Researcher: The target is an XRE family transcriptional regulator from Sphingomonadales: MSGSRTITRDDDRLDNVHPGSILREDFLIGGEIPVEEVVEGAGIASERIEAILAEQAPVDANIDLRLARYFGISEGFFLGLQIDFDLEEERRAHGDELARIVTRAA

The starting nanobody is: QVQLVETGGGLVQPGGSLKLSCAASGSNFRLLNSGWYRQAPGKQRELVATMSIIGKTKSEDSVKGRFTISRDNAKNTVYLQMNSLKPEDTAVYYCNADIYEGRIVDYWGQGTQVTVSS

Here is the predicted structure of the unmutated complex.
């Protein structure tokens, strides 16, 4: 097929991407890993990991480092997702206010 | 903006082998789920194999035991090792990936032709 780029999700909504969705969909579901393994293997309390998976709590540095060690991924992977999420939430909530700030002349 | 480019296709005899590569290039992106699809002339595109970010693989029954998907995270490259090739494997093979770049976007490569014939 000639190279067409498309978004394949039927719901083409522009929802912000919380780190918990990546952890849930791409690590746990996609990797077929039960959450209990992460609790035990990464030493993350069940209520903490569940809140992140439900997109109700942020990933902090402690969680990032534990997940990086457990999954063998780069430190900062999940923190980077959290940064992107927080910035986009702020843009959505305060975009007009931010747009009025004038860049300092060099 | 990410681009997926497949290489490694070609003409091979039945029983032969090929290894396809799909290199993802761009800045500030992360490969999530990735996979290979194929489309034979006059047929619908069909899934061949997928791999999760942590390396969990799945393959279609018709290629199990013959095709192996793998990836090299340092190179952002996904591979398809194809062994014991049959004429019915003749198709254009496409790389597909869900990529995080601030949003999750599904990307497709342009495809590489695999032809299995004597």
């Amino acid at each position: 097929m000639s190279g067409s780029r498309t978004i394949t999700r039927d719901d083409d909504r522009l929802d912000n991407v919380h780190p918990g969705s990546i952890l849930r969909e791409d690590f746990l579901i996609g990797g077929e890993i039960p959450v209990e393994e992460v609790v035990e293997g990464a030493g993350i309390a069940s209520e903490r990991i569940e809140a992140i998976l439900a997109e109700q709590a942020p990933v902090d540095a402690n969680i990032d480092l534990r997940l990086a060690r457990y999954f063998g991924i780069s430190e900062g992977f999940f923190l980077g997702l959290q940064i992107d999420f927080d910035l986009e939430e702020e843009r959505r909530a305060h975009g007009d206010e931010l747009a009025r700030i004038v860049t300092r002349a060099a | 903006q990410v681009q997926l480019v497949e290489t490694g296709g070609g003409l091979v005899q039945p029983g032969g082998s090929l290894k396809l590569s799909c290199a993802a290039s761009g800045s500030n992106f992360r490969l999530l789920n990735s996979g290979w699809y194929r489309q034979a002339p006059g047929k619908q595109r069909e899934l061949v194999a997928t791999m999760s970010i942590i390396g969990k693989t799945k393959s279609e029954d018709s290629v199990k035991g013959r095709f192996t998907i793998s990836r090299d995270n340092a190179k952002n490259t996904v591979y398809l090792q194809m062994n014991s090739l049959k004429p019915e494997d003749t198709a254009v093979y496409y790389c597909n990936a869900d990529i995080y770049e601030g949003r999750i976007v599904d990307y497709w490569g342009q495809g590489t032709q695999v032809t299995v014939s004597s």

How does it sit?

Modeller: All structures and binding effects here are computed, not measured. Numbering is sequential along each chain, with no antibody scheme. The binder's I53 and I54, in CDR2, rest against an aromatic patch formed by target F27, F71 and F77, while K56 and K58 pair with target E32. In CDR1, R30 meets target F77 and L81, and L32 meets target I22 and D26. In CDR3, Y100 and I104 converge on target V17.

Researcher: Binder D106, in CDR3, grazes target I7 and T8. What does D106N do?

Modeller: It is predicted to be neutral, so the starting design remains the parent. Residue 106 now makes a backbone hydrogen bond with target T6 and leans on T8, apparently adding little.

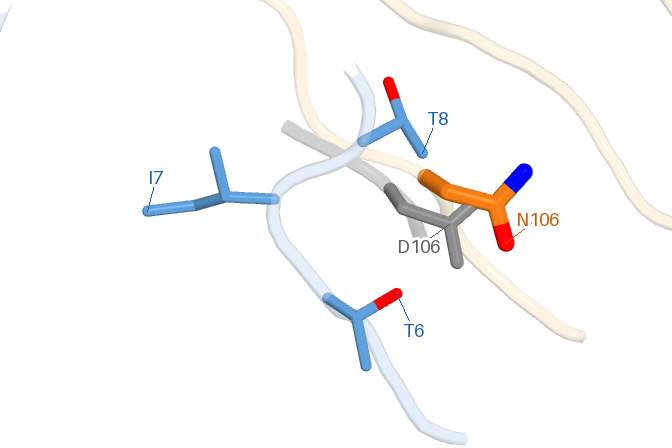
D106N beside target T6, I7 and T8, with the old side chain gray, the new one orange and target residues blue. Each close-up shows one of several predicted models, with close polar atoms joined by dashes; the text counts only contacts that most of the models share.

Researcher: And Y100F? The tyrosine touches target V17, L81 and D84, hydrogen-bonding to D84.

Modeller: That variant scores far below the parent. Phenylalanine keeps those neighbours but lacks the hydrogen bond, and binder L32, S52 and I104 also lose contacts. The hydroxyl probably helps seat the whole nanobody.

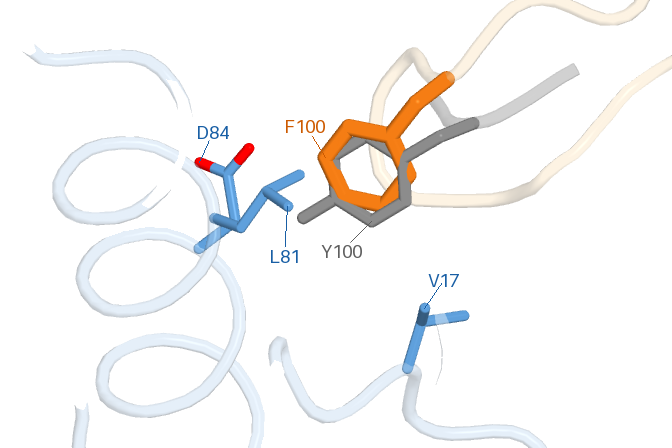
Y100F with target V17, L81 and D84.

Researcher: What about K58N, where the lysine forms a salt bridge with target E32?

Modeller: It scores level with the parent and is not kept. Asparagine scarcely reaches E32, suggesting that this bridge is dispensable.

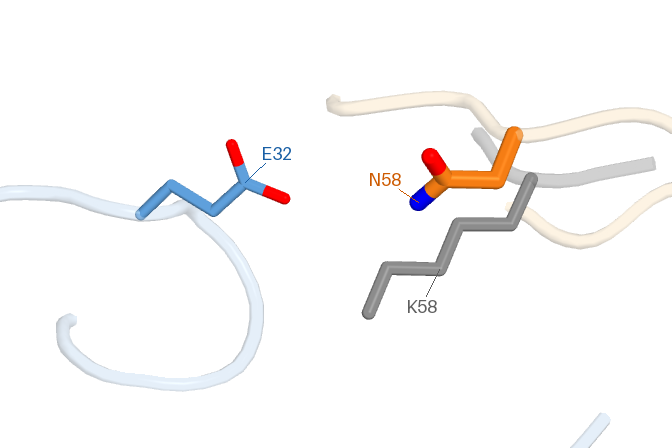
K58N beside target E32.

Researcher: In CDR1, N33 brushes target D26. How does N33P fare?

Modeller: The predicted effect is strongly negative, and no reliable binding pose emerges. Proline restricts the backbone and removes its amide hydrogen, which may distort the loop.

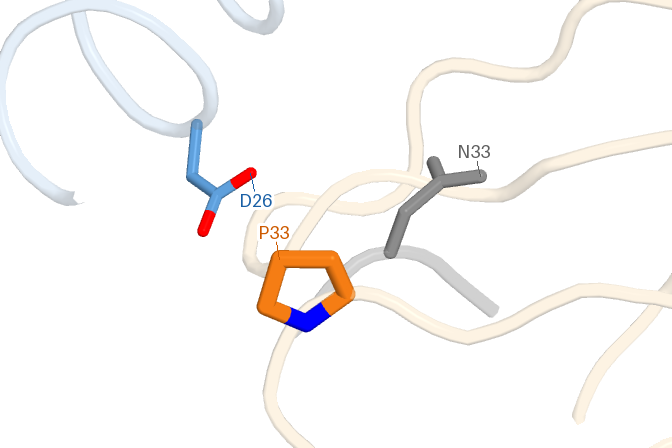
N33P near target D26.

Researcher: R103, in CDR3, lies against target L14 and near target R92. What happens with R103I?

Modeller: It is predicted to bind better and becomes the parent. Isoleucine only skims target V17, so the gain probably comes from removing repulsion between the arginines.

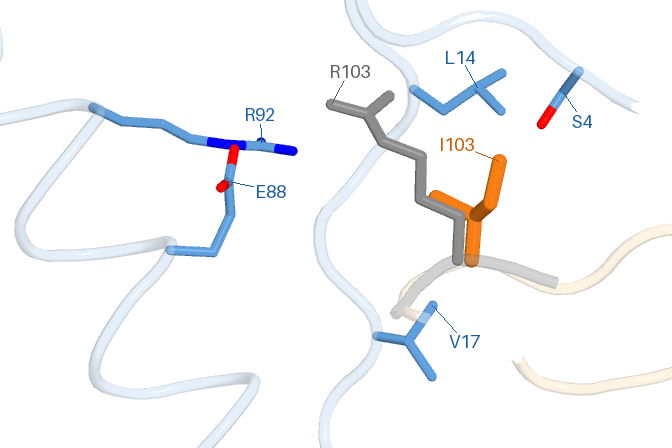
R103I with target L14, V17, E88 and R92.

Researcher: Nearby, binder V105 has no lasting target contact. What about V105Y?

Modeller: This swap is predicted to be strongly deleterious. Tyrosine just brushes target T6 and T8, while binder R30 loses target L81. The bulky ring may disturb how CDR3 sits.

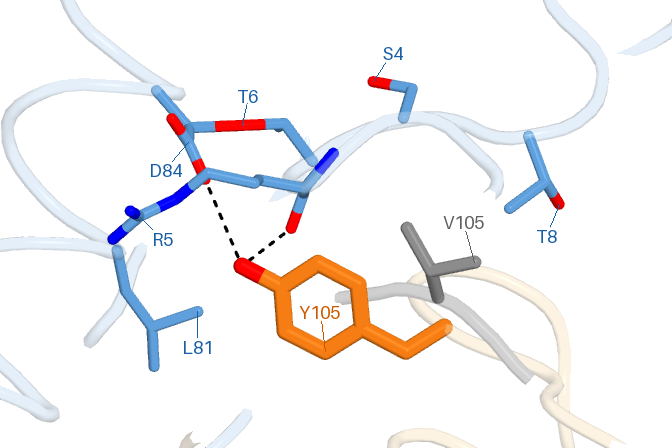
V105Y, with the old binder laid onto the new pose, near target T6, T8, L81 and D84.

Researcher: K56, in CDR2, touches target G31 and forms a salt bridge with E32. And K56F?

Modeller: The predicted effect is neutral, and the parent stays. The ring still lies against both residues. Binder N96 and D98 gain contacts at the target's N-terminus while R30 loses target L81, so gains and losses may cancel.

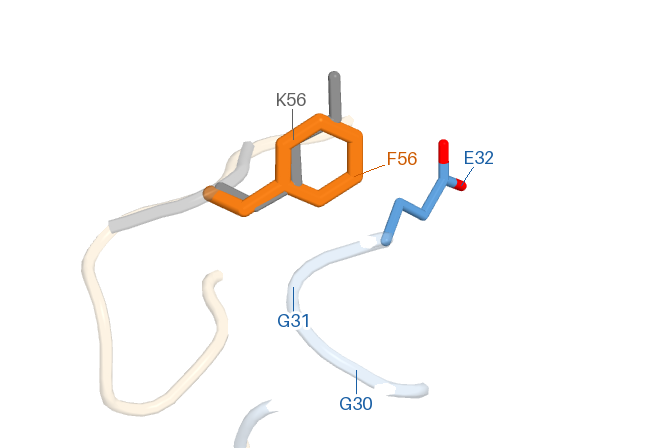
K56F with target G30, G31 and E32.

Researcher: How about K58N with I104S? The lysine pairs with target E32, and the isoleucine rests on target V17 and I22.

Modeller: Together they score far below the parent, without a convincing pose. K58N alone was neutral on the starting design, so the likelier cause is putting a small polar serine against that hydrophobic patch.

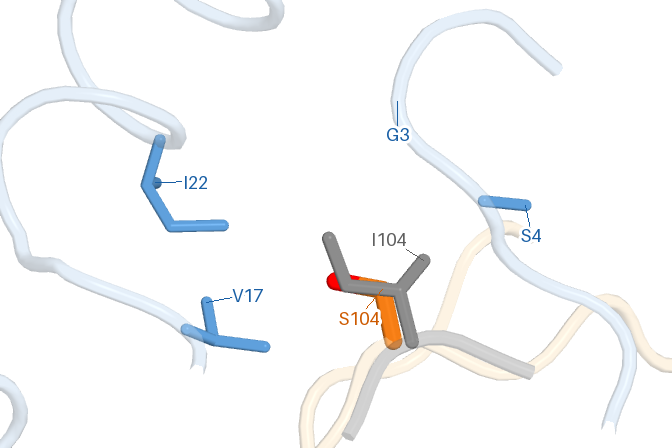
I104S with target V17 and I22.

Researcher: S52, in CDR2, sits against target G30, and Y100 has its contacts with target V17, L81 and D84. What do S52R and Y100S do together?

Modeller: The variant is predicted to bind far worse and cannot be placed reliably. Losing the tyrosine's ring and its reach to D84 is a plausible cause, but the large arginine may contribute too.

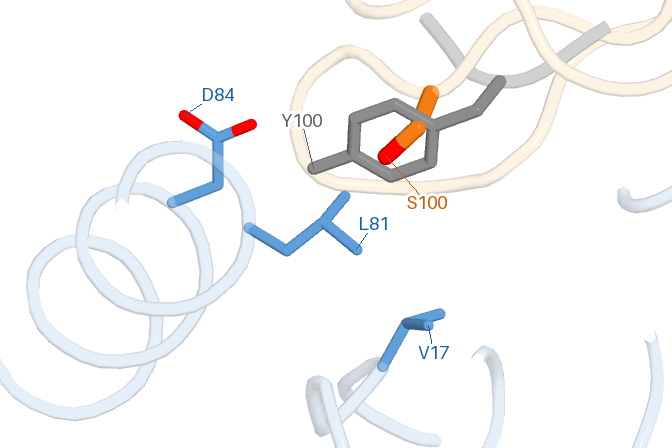
Y100S with target V17, L81 and D84.

Researcher: In this parent, binder D106 lightly touches target S2. What about D106L?

Modeller: It scores below the parent. Leucine finds no lasting partner, although binder D98 gains a salt bridge with target R5. Since asparagine was tolerated, this position may prefer a polar group; the contacts alone do not explain the drop.

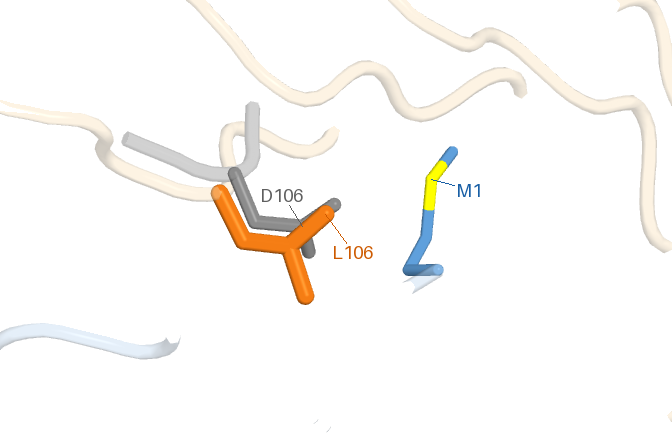
D106L with target M1.

Researcher: And R30H with I54Y? The arginine touches target F77 and L81, and the isoleucine nestles among target F27, G31, I33 and F71.

Modeller: The predicted effect is negative. Histidine keeps F77 but loses L81, and tyrosine loses G31 while keeping the rest. Shorter reach at 30 or poorer fit at 54 could be responsible.

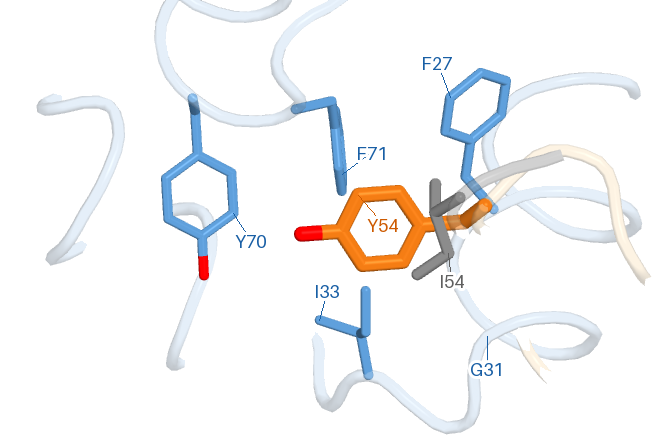
I54Y with target F27, G31, I33 and F71.

Researcher: What if K56F comes with D98R? K56 meets target G31 and E32, while D98, in CDR3, has no consistent partner.

Modeller: This variant scores above the parent, and both swaps carry forward. The pose shifts, F56 lies on G31 and E32, and R98 forms a salt bridge with target D26. K56F alone was neutral, which points to D98R, at least alongside F56. A positive charge probably suits this acidic stretch.

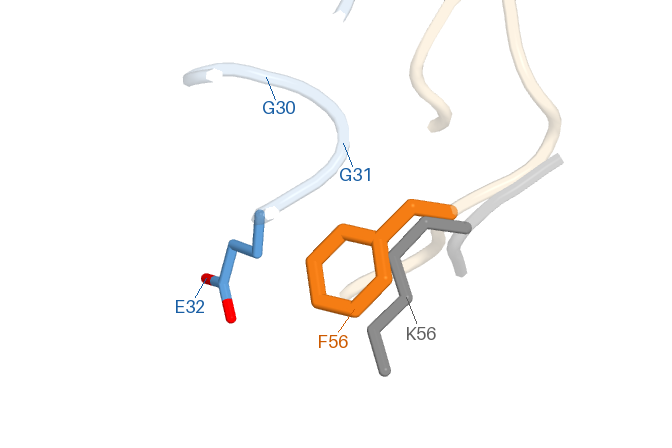
K56F with target G30, G31 and E32.

Researcher: Binder S52 still rests on target G30. What does S52A do?

Modeller: It is predicted to bind about as well, so serine stays. The pose shifts, with alanine grazing target D26, G30 and G31. The hydroxyl seems unnecessary.

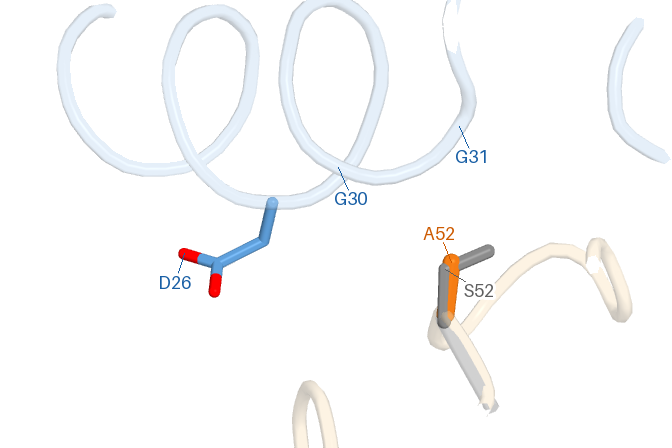
S52A with target D26, G30 and G31.

Researcher: In CDR2, I53 touches target D26, F27 and F77, and F56 covers target G31 and E32. How about I53L with F56V?

Modeller: The pair is predicted to be deleterious. Leucine loses D26 and valine loses E32, although binder K58 now leans on E32. Reduced packing at either position could explain it.

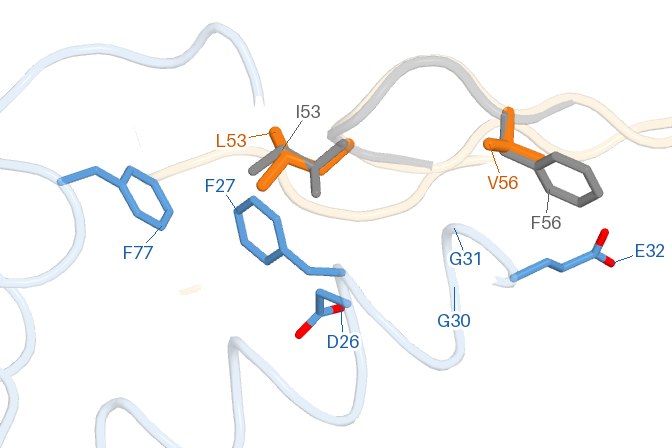
I53L and F56V with target D26, F27, G31, E32 and F77.

Researcher: And S52R by itself, replacing the serine against target G30?

Modeller: It scores below the parent, even though arginine keeps that contact and hydrogen-bonds to the G30 backbone. With alanine tolerated, the likely preference is for something small.

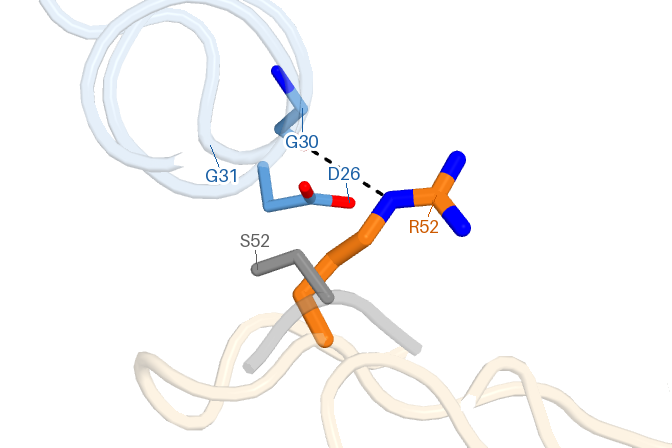
S52R with target D26, G30 and G31.

Researcher: Binder N33 now lies against target D26. What happens with N33G?

Modeller: The swap is predicted to be beneficial and joins the parent. Glycine makes no lasting target contact, so the gain looks indirect. It may allow a backbone shape that proline would forbid, or leave room for binder R98 beside target D26.

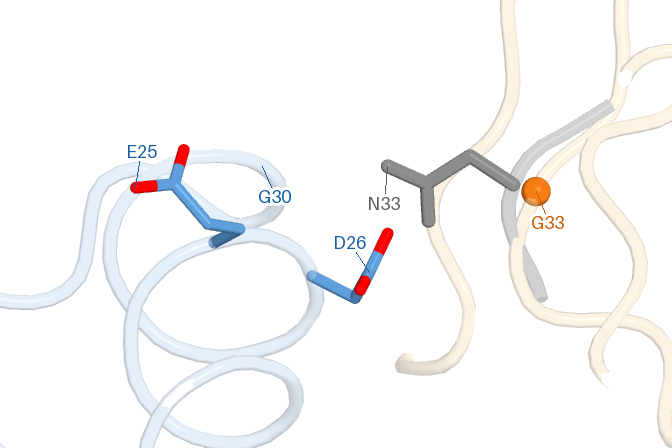
N33G with target E25, D26 and G30.

Researcher: What about I54L with K58Y? The isoleucine contacts target F27, G31, I33 and F71, and the lysine pairs with target E32.

Modeller: That combination is predicted to bind worse. Leucine keeps only F27 and F71, and tyrosine finds no partner, though binder V105 gains target R5. Because K58N was tolerated earlier, altered branching at 54 is the likelier cause, but neither swap is isolated.

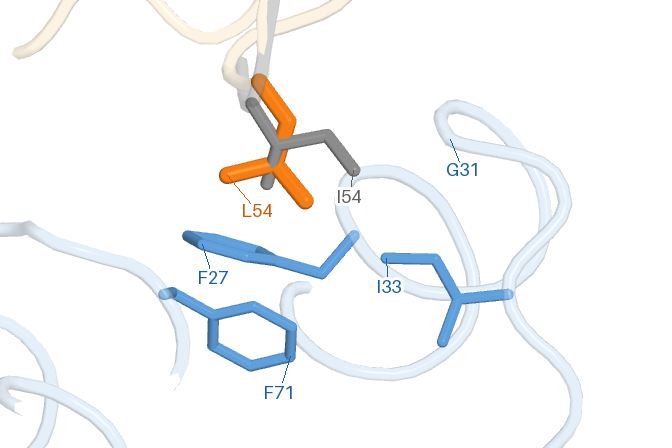
I54L with target F27, G31, I33 and F71.

Researcher: Binder Y100 now touches target I22 as well as V17, L81 and D84. And Y100D?

Modeller: It scores far below the parent. Aspartate packs only against L81 and brings a negative charge near D84. The pose shifts: binder L32 and I53 lose target D26, while R30, L32 and I103 find new partners. Lost packing and repulsion probably both matter.

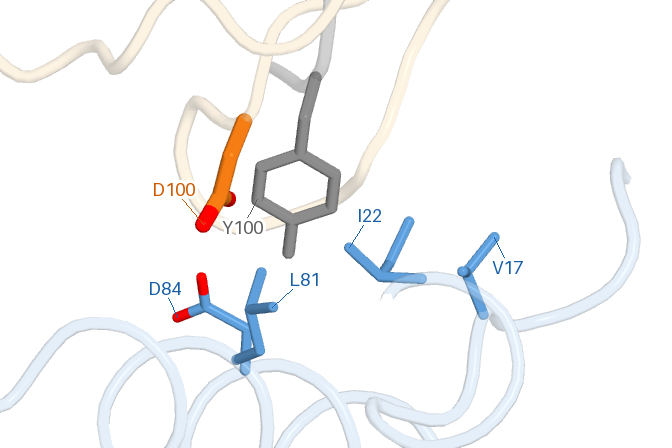
Y100D with target V17, I22, L81 and D84.

Researcher: Which design comes out best?

Modeller: The one carrying N33G, K56F, D98R and R103I, which scores far above the start and has a confidently predicted interface: QVQLVETGGGLVQPGGSLKLSCAASGSNFRLLGSGWYRQAPGKQRELVATMSIIGFTKSEDSVKGRFTISRDNAKNTVYLQMNSLKPEDTAVYYCNARIYEGIIVDYWGQGTQVTVSS

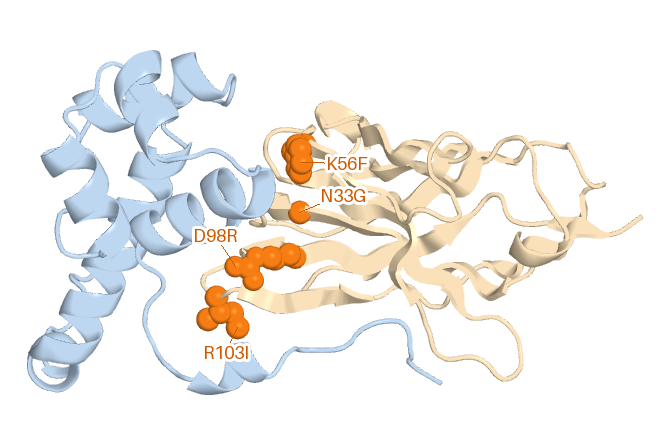
The final complex, with the target pale blue, the binder pale orange and side chains that differ from the start as orange spheres.

Researcher: So what does this target want from a binder?

Modeller: The predictions favor hydrophobic packing supported by well-placed polar groups. Isoleucines at binder 53 and 54 cover the target's aromatic patch, I104 covers target V17 and I22, and tyrosine at 100 supplies both a ring and a hydrogen bond to target D84. They also favor arginine at 98 facing target D26, alongside F56, with glycine at 33, a small residue at 52 and an uncharged one at 103. Either salt bridge to target E32 appears individually expendable. They disfavor replacing Y100, proline at 33, a bulky ring at 105, leucine at 106 and, less certainly, serine at 104 or reshaping the CDR2 isoleucines.